# Redesigning a minibinder against an HTH marR-type domain-containing protein

The starting design was a 94-residue helical minibinder set against the strands and adjoining loops of its target, an HTH marR-type domain-containing protein. All structures and binding effects described here were computed, not measured at the bench.

Target sequence: MPQPKQRRTTAGTTTRGGAAGAVDYEALARFRYQLRTFLAFSEQAAKQAGLTPQQHQALLGIKGFVRPGPATVGDIARFLLVRHHSAVELVDRMVKLGLISRFADPEDGRRVLLKLTQKGERKLQSLSRKNVEELRRAASPALRRLLKSSSQPGES

Starting binder sequence: MSEKKIARKIIFYLFRAYDATIIFGKPEEGEKDLEELLKFARSQDIKTVLKALDLLRELVEKEPEGSMPPEEKKWLLKNIEEAKKILEKEEKEQ

A model of the two together, with the target as the first chain:
């Protein structure tokens, strides 16, 4: 006499915090907190290096956001989530500070290509090392896994 | 490929070569980037490539003072002209 019903009926089939559609508020809150503390660390490190947080992020965007490069002012506006005219003003100031150089896009003269100078590259390298180390120190396992793949290509 | 698209690709290789050679002190990597520039250029119509190099030279010469470091500007102009000379010589030998 088979026992089919015992295998089919389960109270709590969708269980304990792992149920489909259930929100894990503890994990979400912990991630949000870790993200917030990292951003605060990054902003403070930028200020200590003599950069605004936006200048630091623009350097990162120019170096790493667009592939293949070079990045445009429009790409930086998208990376920073600012209006195009705000990115233009930021770029102009960074050029005057010797952090980046700009060049008219030969394909479309309305676009401006961007590149780091040696000064900008040195500042970005220093701040990036600090940011990656802080992420590794404080990050969740999932975020740590992402950072490991970007900084240790040979570990695979 | 259009002259302007070719110019856009060439300036990309020039920027990478400058960074590798001058900023990072890795001349072998910079030489590789310049070889990739030439390989790309050889895959295109030579007359269009030569026009693209002329366009780039003009754009670099016209950049306002302060748009880029003077040493970068000089390096770009030198390597645009060298690429042009190499490709012109190859065209004549065909």
């Amino acid at each position: 006499m088979p026992q089919p019903k015992q295998r089919r009926t389960t109270a709590g089939t969708t269980t304990r915090g792992g149920a489909a559609g259930a929100v894990d508020y503890e994990a979400l809150a912990r991630f949000r907190y870790q993200l917030r503390t990292f951003l605060a660390f990054s902003e403070q490190a930028a200020k200590q290096a003599g950069l605004t947080p936006q200048q630091h992020q623009a350097l990162l965007g120019i170096k790493g956001f667009v592939r293949p490069g070079p990045a445009t002012v429009g790409d930086i506006a998208r990376f920073l989530l600012v209006r195009h005219h705000s990115a233009v003003e930021l770029v102009d100031r960074m050029v005057k500070l010797g952090l980046i150089s700009r060049f008219a896009d030969p394909e479309d003269g309305r676009r401006v290509l961007l590149k780091l100078t040696q000064k900008g590259e040195r500042k970005l390298q220093s701040l990036s090392r600090k940011n990656v180390e802080e992420l590794r120190r404080a990050a969740s396992p999932a975020l740590r896994r992402l950072l490991k793949s970007s900084s240790q290509p040979g570990e695979s | 490929m259009s002259e302007k698209k070719i110019a856009r690709k060439i300036i990309f290789y020039l920027f990478r070569a400058y960074d590798a050679t001058i900023i990072f002190g890795k001349p072998e990597e910079g030489e590789k980037d310049l070889e990739e520039l030439l390989k790309f250029a050889r895959s295109q119509d030579i007359k269009t490539v030569l026009k693209a190099l002329d366009l780039l030279r003009e754009l670099v010469e016209k950049e306002p003072e302060g748009s880029m470091p003077p040493e970068e500007k000089k390096w770009l102009l030198k390597n645009i002209e060298e690429a042009k000379k190499i490709l012109e010589k190859e065209e004549k030998e065909q």

Binder helix 1 ran from the target's D105–E107 loop, past its P68–P70 loop and K115, to its Q118 and E121. Binder I11 and F15, with L56, L59 and V60 from helix 3, surrounded target F103. The loop after helix 3 formed hydrogen bonds with the backbone of the same target strand.

## Helix 1 and its target partners

One would expect the A7W+R8K+F12H candidate to bind far more weakly than the starting design. In helix 1, A7 had rested on target P106, R8 had formed a salt bridge with target D105, and F12 had covered the target's P68–P70 loop. The candidate could not be placed reliably. Tryptophan may have crowded a site that fitted alanine, but its effect was not isolated.

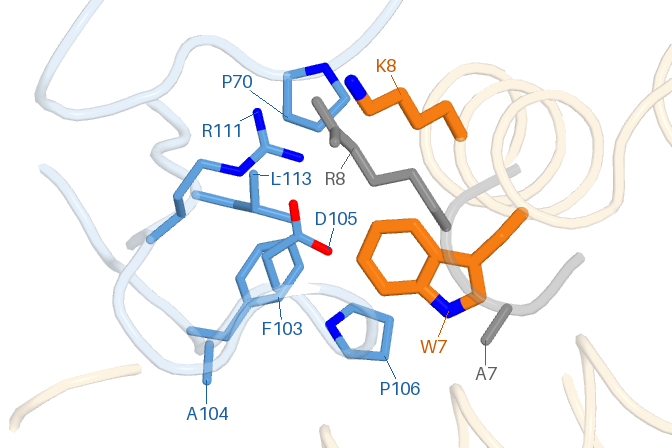
R8K and A7W near target D105, P106 and L113, with old side chains gray, new ones orange and target residues blue. These views use one predicted model apiece and draw its polar contacts as dashes; the description keeps to bonds found in a majority of the models.

With K4R+I23L+L56R in place, the target was predicted to be engaged far worse than by the starting design. Binder K4 had only grazed target P106 and E107, I23 had met target Q118 and E121, and L56 had lain against target F103 and P106. No dependable complex emerged, plausibly because R56 brought a charge to two nonpolar rings. The starting design remained the current lead.

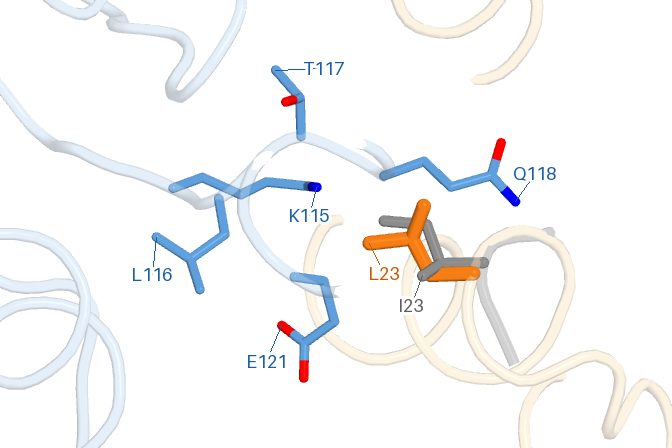
I23L, overlaid on the earlier design's pose, near target T117, Q118 and E121.

## The strand edge and the F103 patch

When introduced into this binder, L59Q+S67D improved predicted binding. On helix 3, Q59 kept leucine's contact with target F103 and added a hydrogen bond to the backbone of target A104. In the binder loop, D67 retained serine's backbone pairing with target R102 while gaining packing and a salt bridge there. These polar links apparently outweighed the loss of binder P69's contact with target T117 and binder E72's hydrogen bond to target S101. This candidate became the current lead.

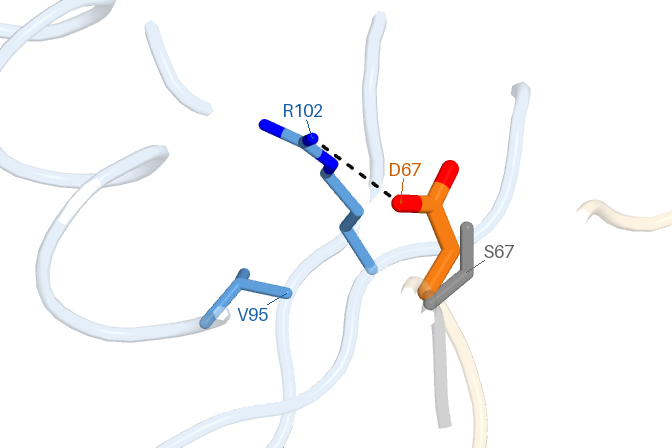
S67D with target R102 and V95.

One would expect K5E+I11L+L56W to bind much less tightly than the current lead. Binder K5 had touched target E107, while binder I11 and L56 had both leaned on target F103 and P106. The candidate's placement was uncertain. Repulsion between the glutamates and a poorer fit of the reshaped hydrophobic side chains were both possible causes.

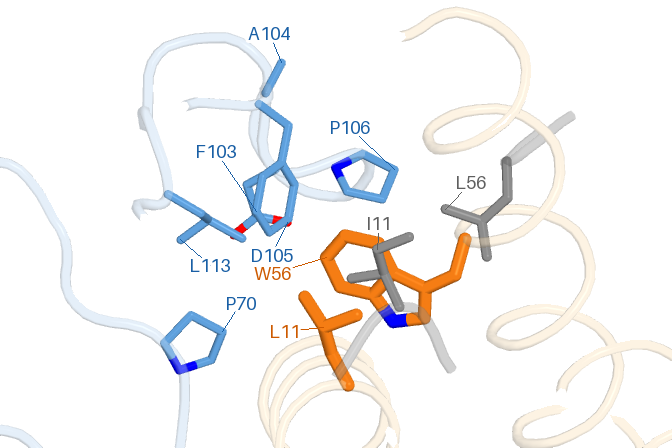
L56W and I11L around target F103 and P106.

## The proline-bearing loops

With K5Y+F12T+Y18E in helix 1, modelled engagement was worse than for the current lead. Binder Y5 still touched target E107. Where F12 had covered target P68 and G69, the smaller T12 met only target P70. Binder E18 formed a salt bridge with target K115, which tyrosine had scarcely reached, but binder E72 lost its own bridge to that lysine while regaining its bond to target S101. Binder R8 also left target P106 and approached the like-charged target R111. The candidate may have given up aromatic packing merely to exchange one salt bridge for another.

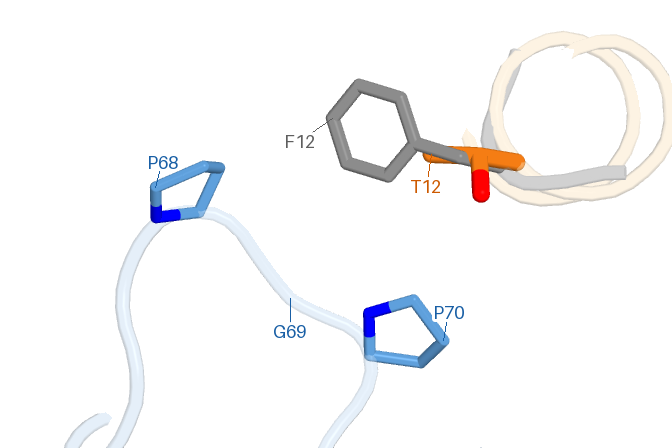
F12T beside target P68, G69 and P70.

Introducing I11Y+F12E+Q59F into the current lead severely impaired computed binding. Binder I11 had fitted against target F103 and P106, F12 against target P68 and G69, and Q59 had bonded to the target A104 backbone. No trustworthy arrangement was found. A phenylalanine side chain cannot make that bond, and glutamate seemed a poor partner for a proline-rich surface.

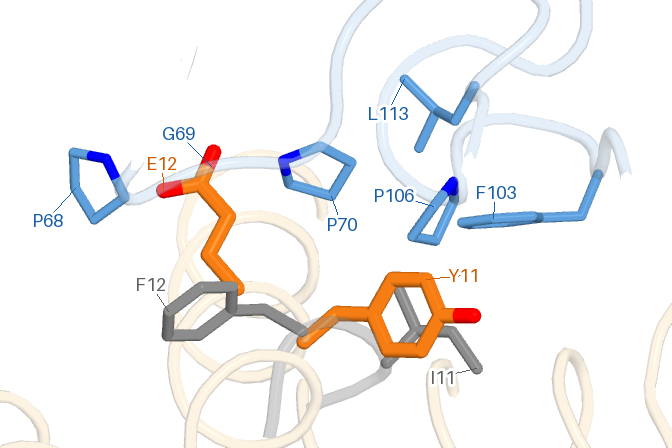
I11Y and F12E with target P68, G69, P70, F103 and P106.

The A7R+M68E candidate would be expected to bind far more weakly than the current lead. A7 in helix 1 had contacted target P106, and M68 in the binder loop had contacted target F103. Both nonpolar side chains became charged, a likely reason why no clear binding mode emerged.

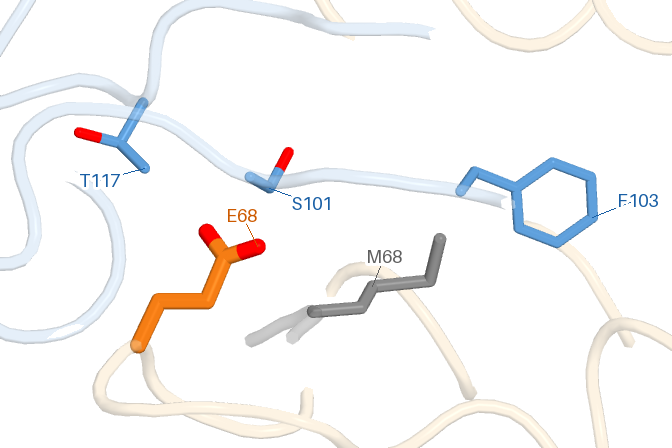
M68E, superimposed on the earlier design's pose, with target S101, F103 and T117.

## Around target F103, A104 and K115

With F15L+Q59V+E72M in place, predicted engagement fell far below that of the current lead. Binder L15 kept phenylalanine's partners, target F103 and K115, and added target P70. Binder V59 touched target A104 and P106 without the backbone hydrogen bond, and both it and binder V60 lost target F103. On helix 4, M72 lay against target K115 but could not form the salt bridge. Nonpolar contact apparently did not compensate for the missing polar links.

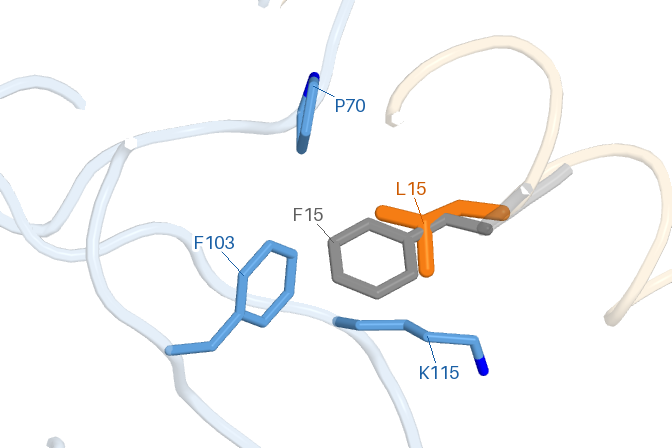
F15L among target P70, F103 and K115.

When introduced into the current lead, R8M+L56R+Q59F+P69N greatly weakened predicted binding. The replacements removed the groups that bonded binder R8 to target D105 and binder Q59 to target A104, and put a charge where L56 had met target F103 and P106. Binder P69 had only skimmed target S101 and T117. Without a reliable complex, these possible costs could not be ranked.

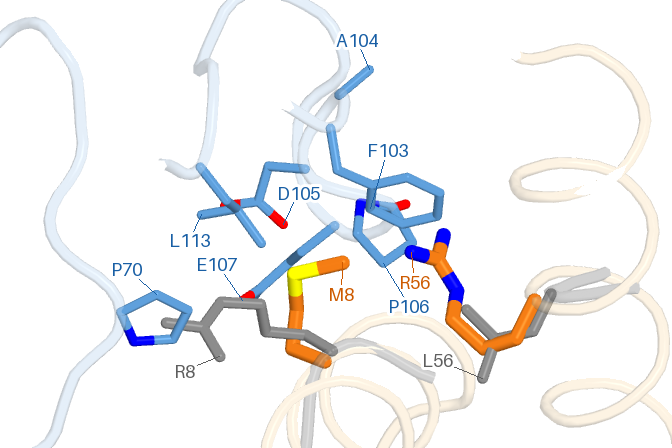
R8M and L56R, overlaid on the earlier design's pose, near target F103, D105, P106 and L113.

One would expect much weaker binding from Q59E+E63M+E72Y than from the current lead. Binder Q59 and E63 had contacted target F103, Q59 had also bonded to target A104, and binder E72 had paired with target K115. The binder shifted, and none of the new residues held a lasting contact. Binder R8 also lost target L113, and binder I11 lost target P106, suggesting that the replaced residues had collectively helped position the binder.

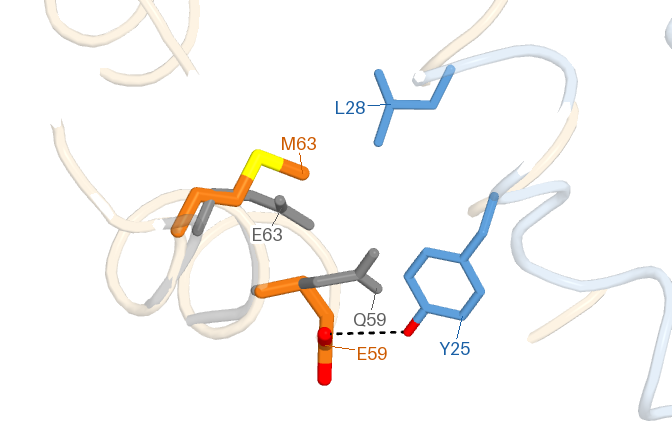
Q59E and E63M, with the earlier binder overlaid on the candidate's pose and target Y25 and L28 drawn.

With K5E+Q59E, the target was engaged far worse in the prediction than by the current lead. No convincing placement was obtained. Binder K5 had lain beside the acidic target E107, which could repel E5. Glutamate at binder position 59 preserved glutamine's shape but lacked its hydrogen-bond donor, probably a drawback beside target F103 and the A104 backbone.

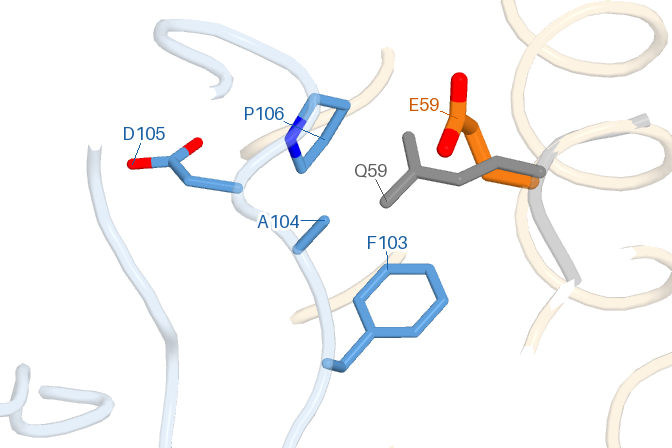
Q59E with target F103, A104, D105 and P106.

## The rim of the interface

When introduced together, R8Y+I22E+I23L+E63N improved modelled binding over the current lead. Binder Y8 lay against target D105 and L113, giving up arginine's salt bridge and its contacts with target P106 and E107. Binder E22, like isoleucine, hardly reached target Q118, while L23 kept that partner but lost target T117 and E121. In the binder loop, N63 exchanged contact with target F103 for a hydrogen bond to the target R102 backbone, and P69 regained target T117. Aromatic packing or the new backbone bond may have supplied the gain. All four replacements were carried forward.

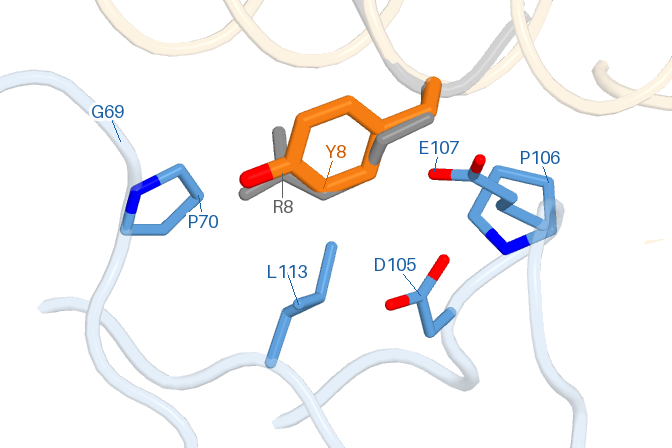
R8Y near target D105, P106, E107 and L113.

One would expect D19Y+Q59E+P70K+E72Q to bind far less tightly than this new lead. Binder D19 and E72 had both formed salt bridges with target K115, and Q59 had bonded to target A104. The binder's own P70 had made no persistent contact. The candidate had no well-defined placement, plausibly because it lost both acidic partners of the lysine along with the glutamine donor.

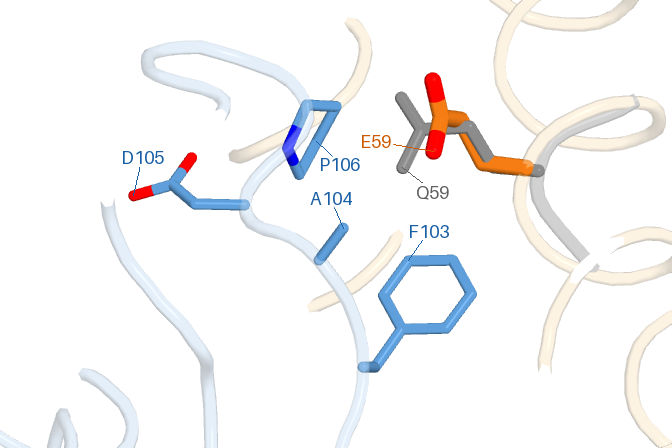
Q59E, superimposed on the earlier design's pose, beside target F103, A104 and P106.

With T21S+F24Q+Q94K in place, the target was predicted to be engaged better than by the current lead. Binder positions 21 and 94 had no stable target contact before or after, and Q24 only brushed target K63 and E121, where phenylalanine had rested on E121. These contacts did not explain the gain. Elsewhere, binder F15 gained target P70 and L113, and binder Y18 settled against target K115 as binder D19 lost its bridge there, so helix 1 may have seated differently. This candidate became the current lead.

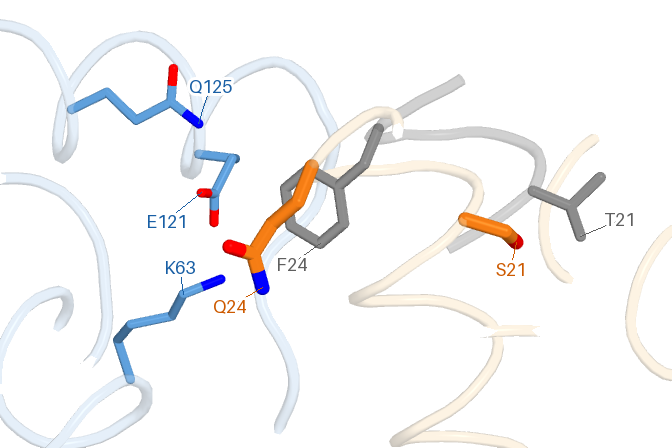
F24Q and T21S with target K63, E121 and Q125.

Introducing Y8R+R16F+N63M into the current lead impaired predicted binding. Binder R8 formed salt bridges with target D105 and E107, but lost tyrosine's contact with target L113 and sat near the positive target R111. Binder F16 covered the target's P68–P70 loop, which arginine had barely reached, while binder F12 lost target P68. Binder M63 touched target F103 in place of bonding to the target R102 backbone, and binder L56 and M68 lost target P106 and F103, respectively. The added contacts seemingly came at the expense of more useful ones.

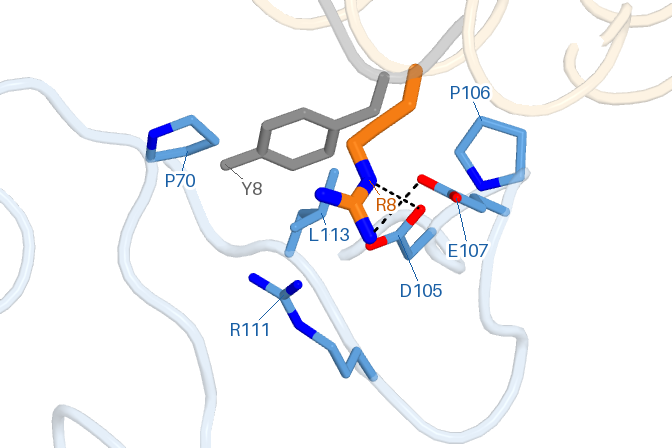
Y8R with target D105, E107, R111 and L113.

## The whole interface

The best design carried R8Y+T21S+I22E+I23L+F24Q+L59Q+E63N+S67D+Q94K. Its interface was modelled with confidence, and it was predicted to bind far better than the starting design.

Final binder sequence: MSEKKIAYKIIFYLFRAYDASELQGKPEEGEKDLEELLKFARSQDIKTVLKALDLLREQVEKNPEGDMPPEEKKWLLKNIEEAKKILEKEEKEK

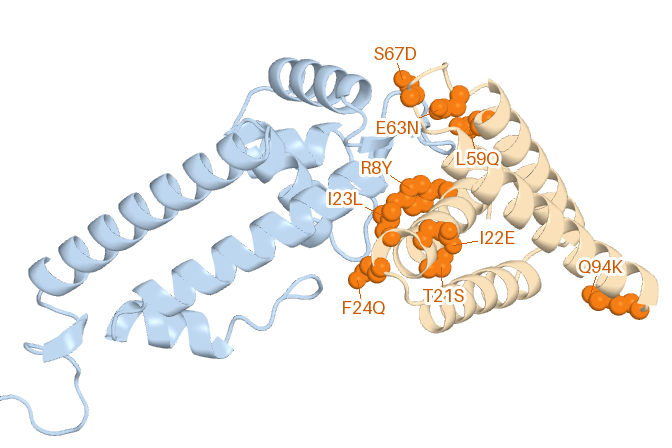
The final complex, with the target pale blue, the binder pale orange and side chains that differ from the start as orange spheres.

The predictions favored a nonpolar center around target F103 and P106, built from a small A7 and hydrophobic I11, F15, L56, V60 and M68 on the binder. Aromatic side chains flanked it, with binder F12 on the target's P68–P70 loop and binder Y8 on target D105 and L113. They also favored polar partners for the target's strands: amides at binder 59 and 63 for the backbone of target A104 and R102, and acids at binder 67 and 72 for target R102 and K115.

Candidates were predicted to fare poorly when they put bulk or charge at binder 7 or 56, a polar residue at 12, or glutamate at 5 or 68. The same held when they replaced binder Q59 with glutamate, valine or phenylalanine, or removed the acid at binder 72. Because every candidate combined several replacements, these position-by-position preferences remained inferences.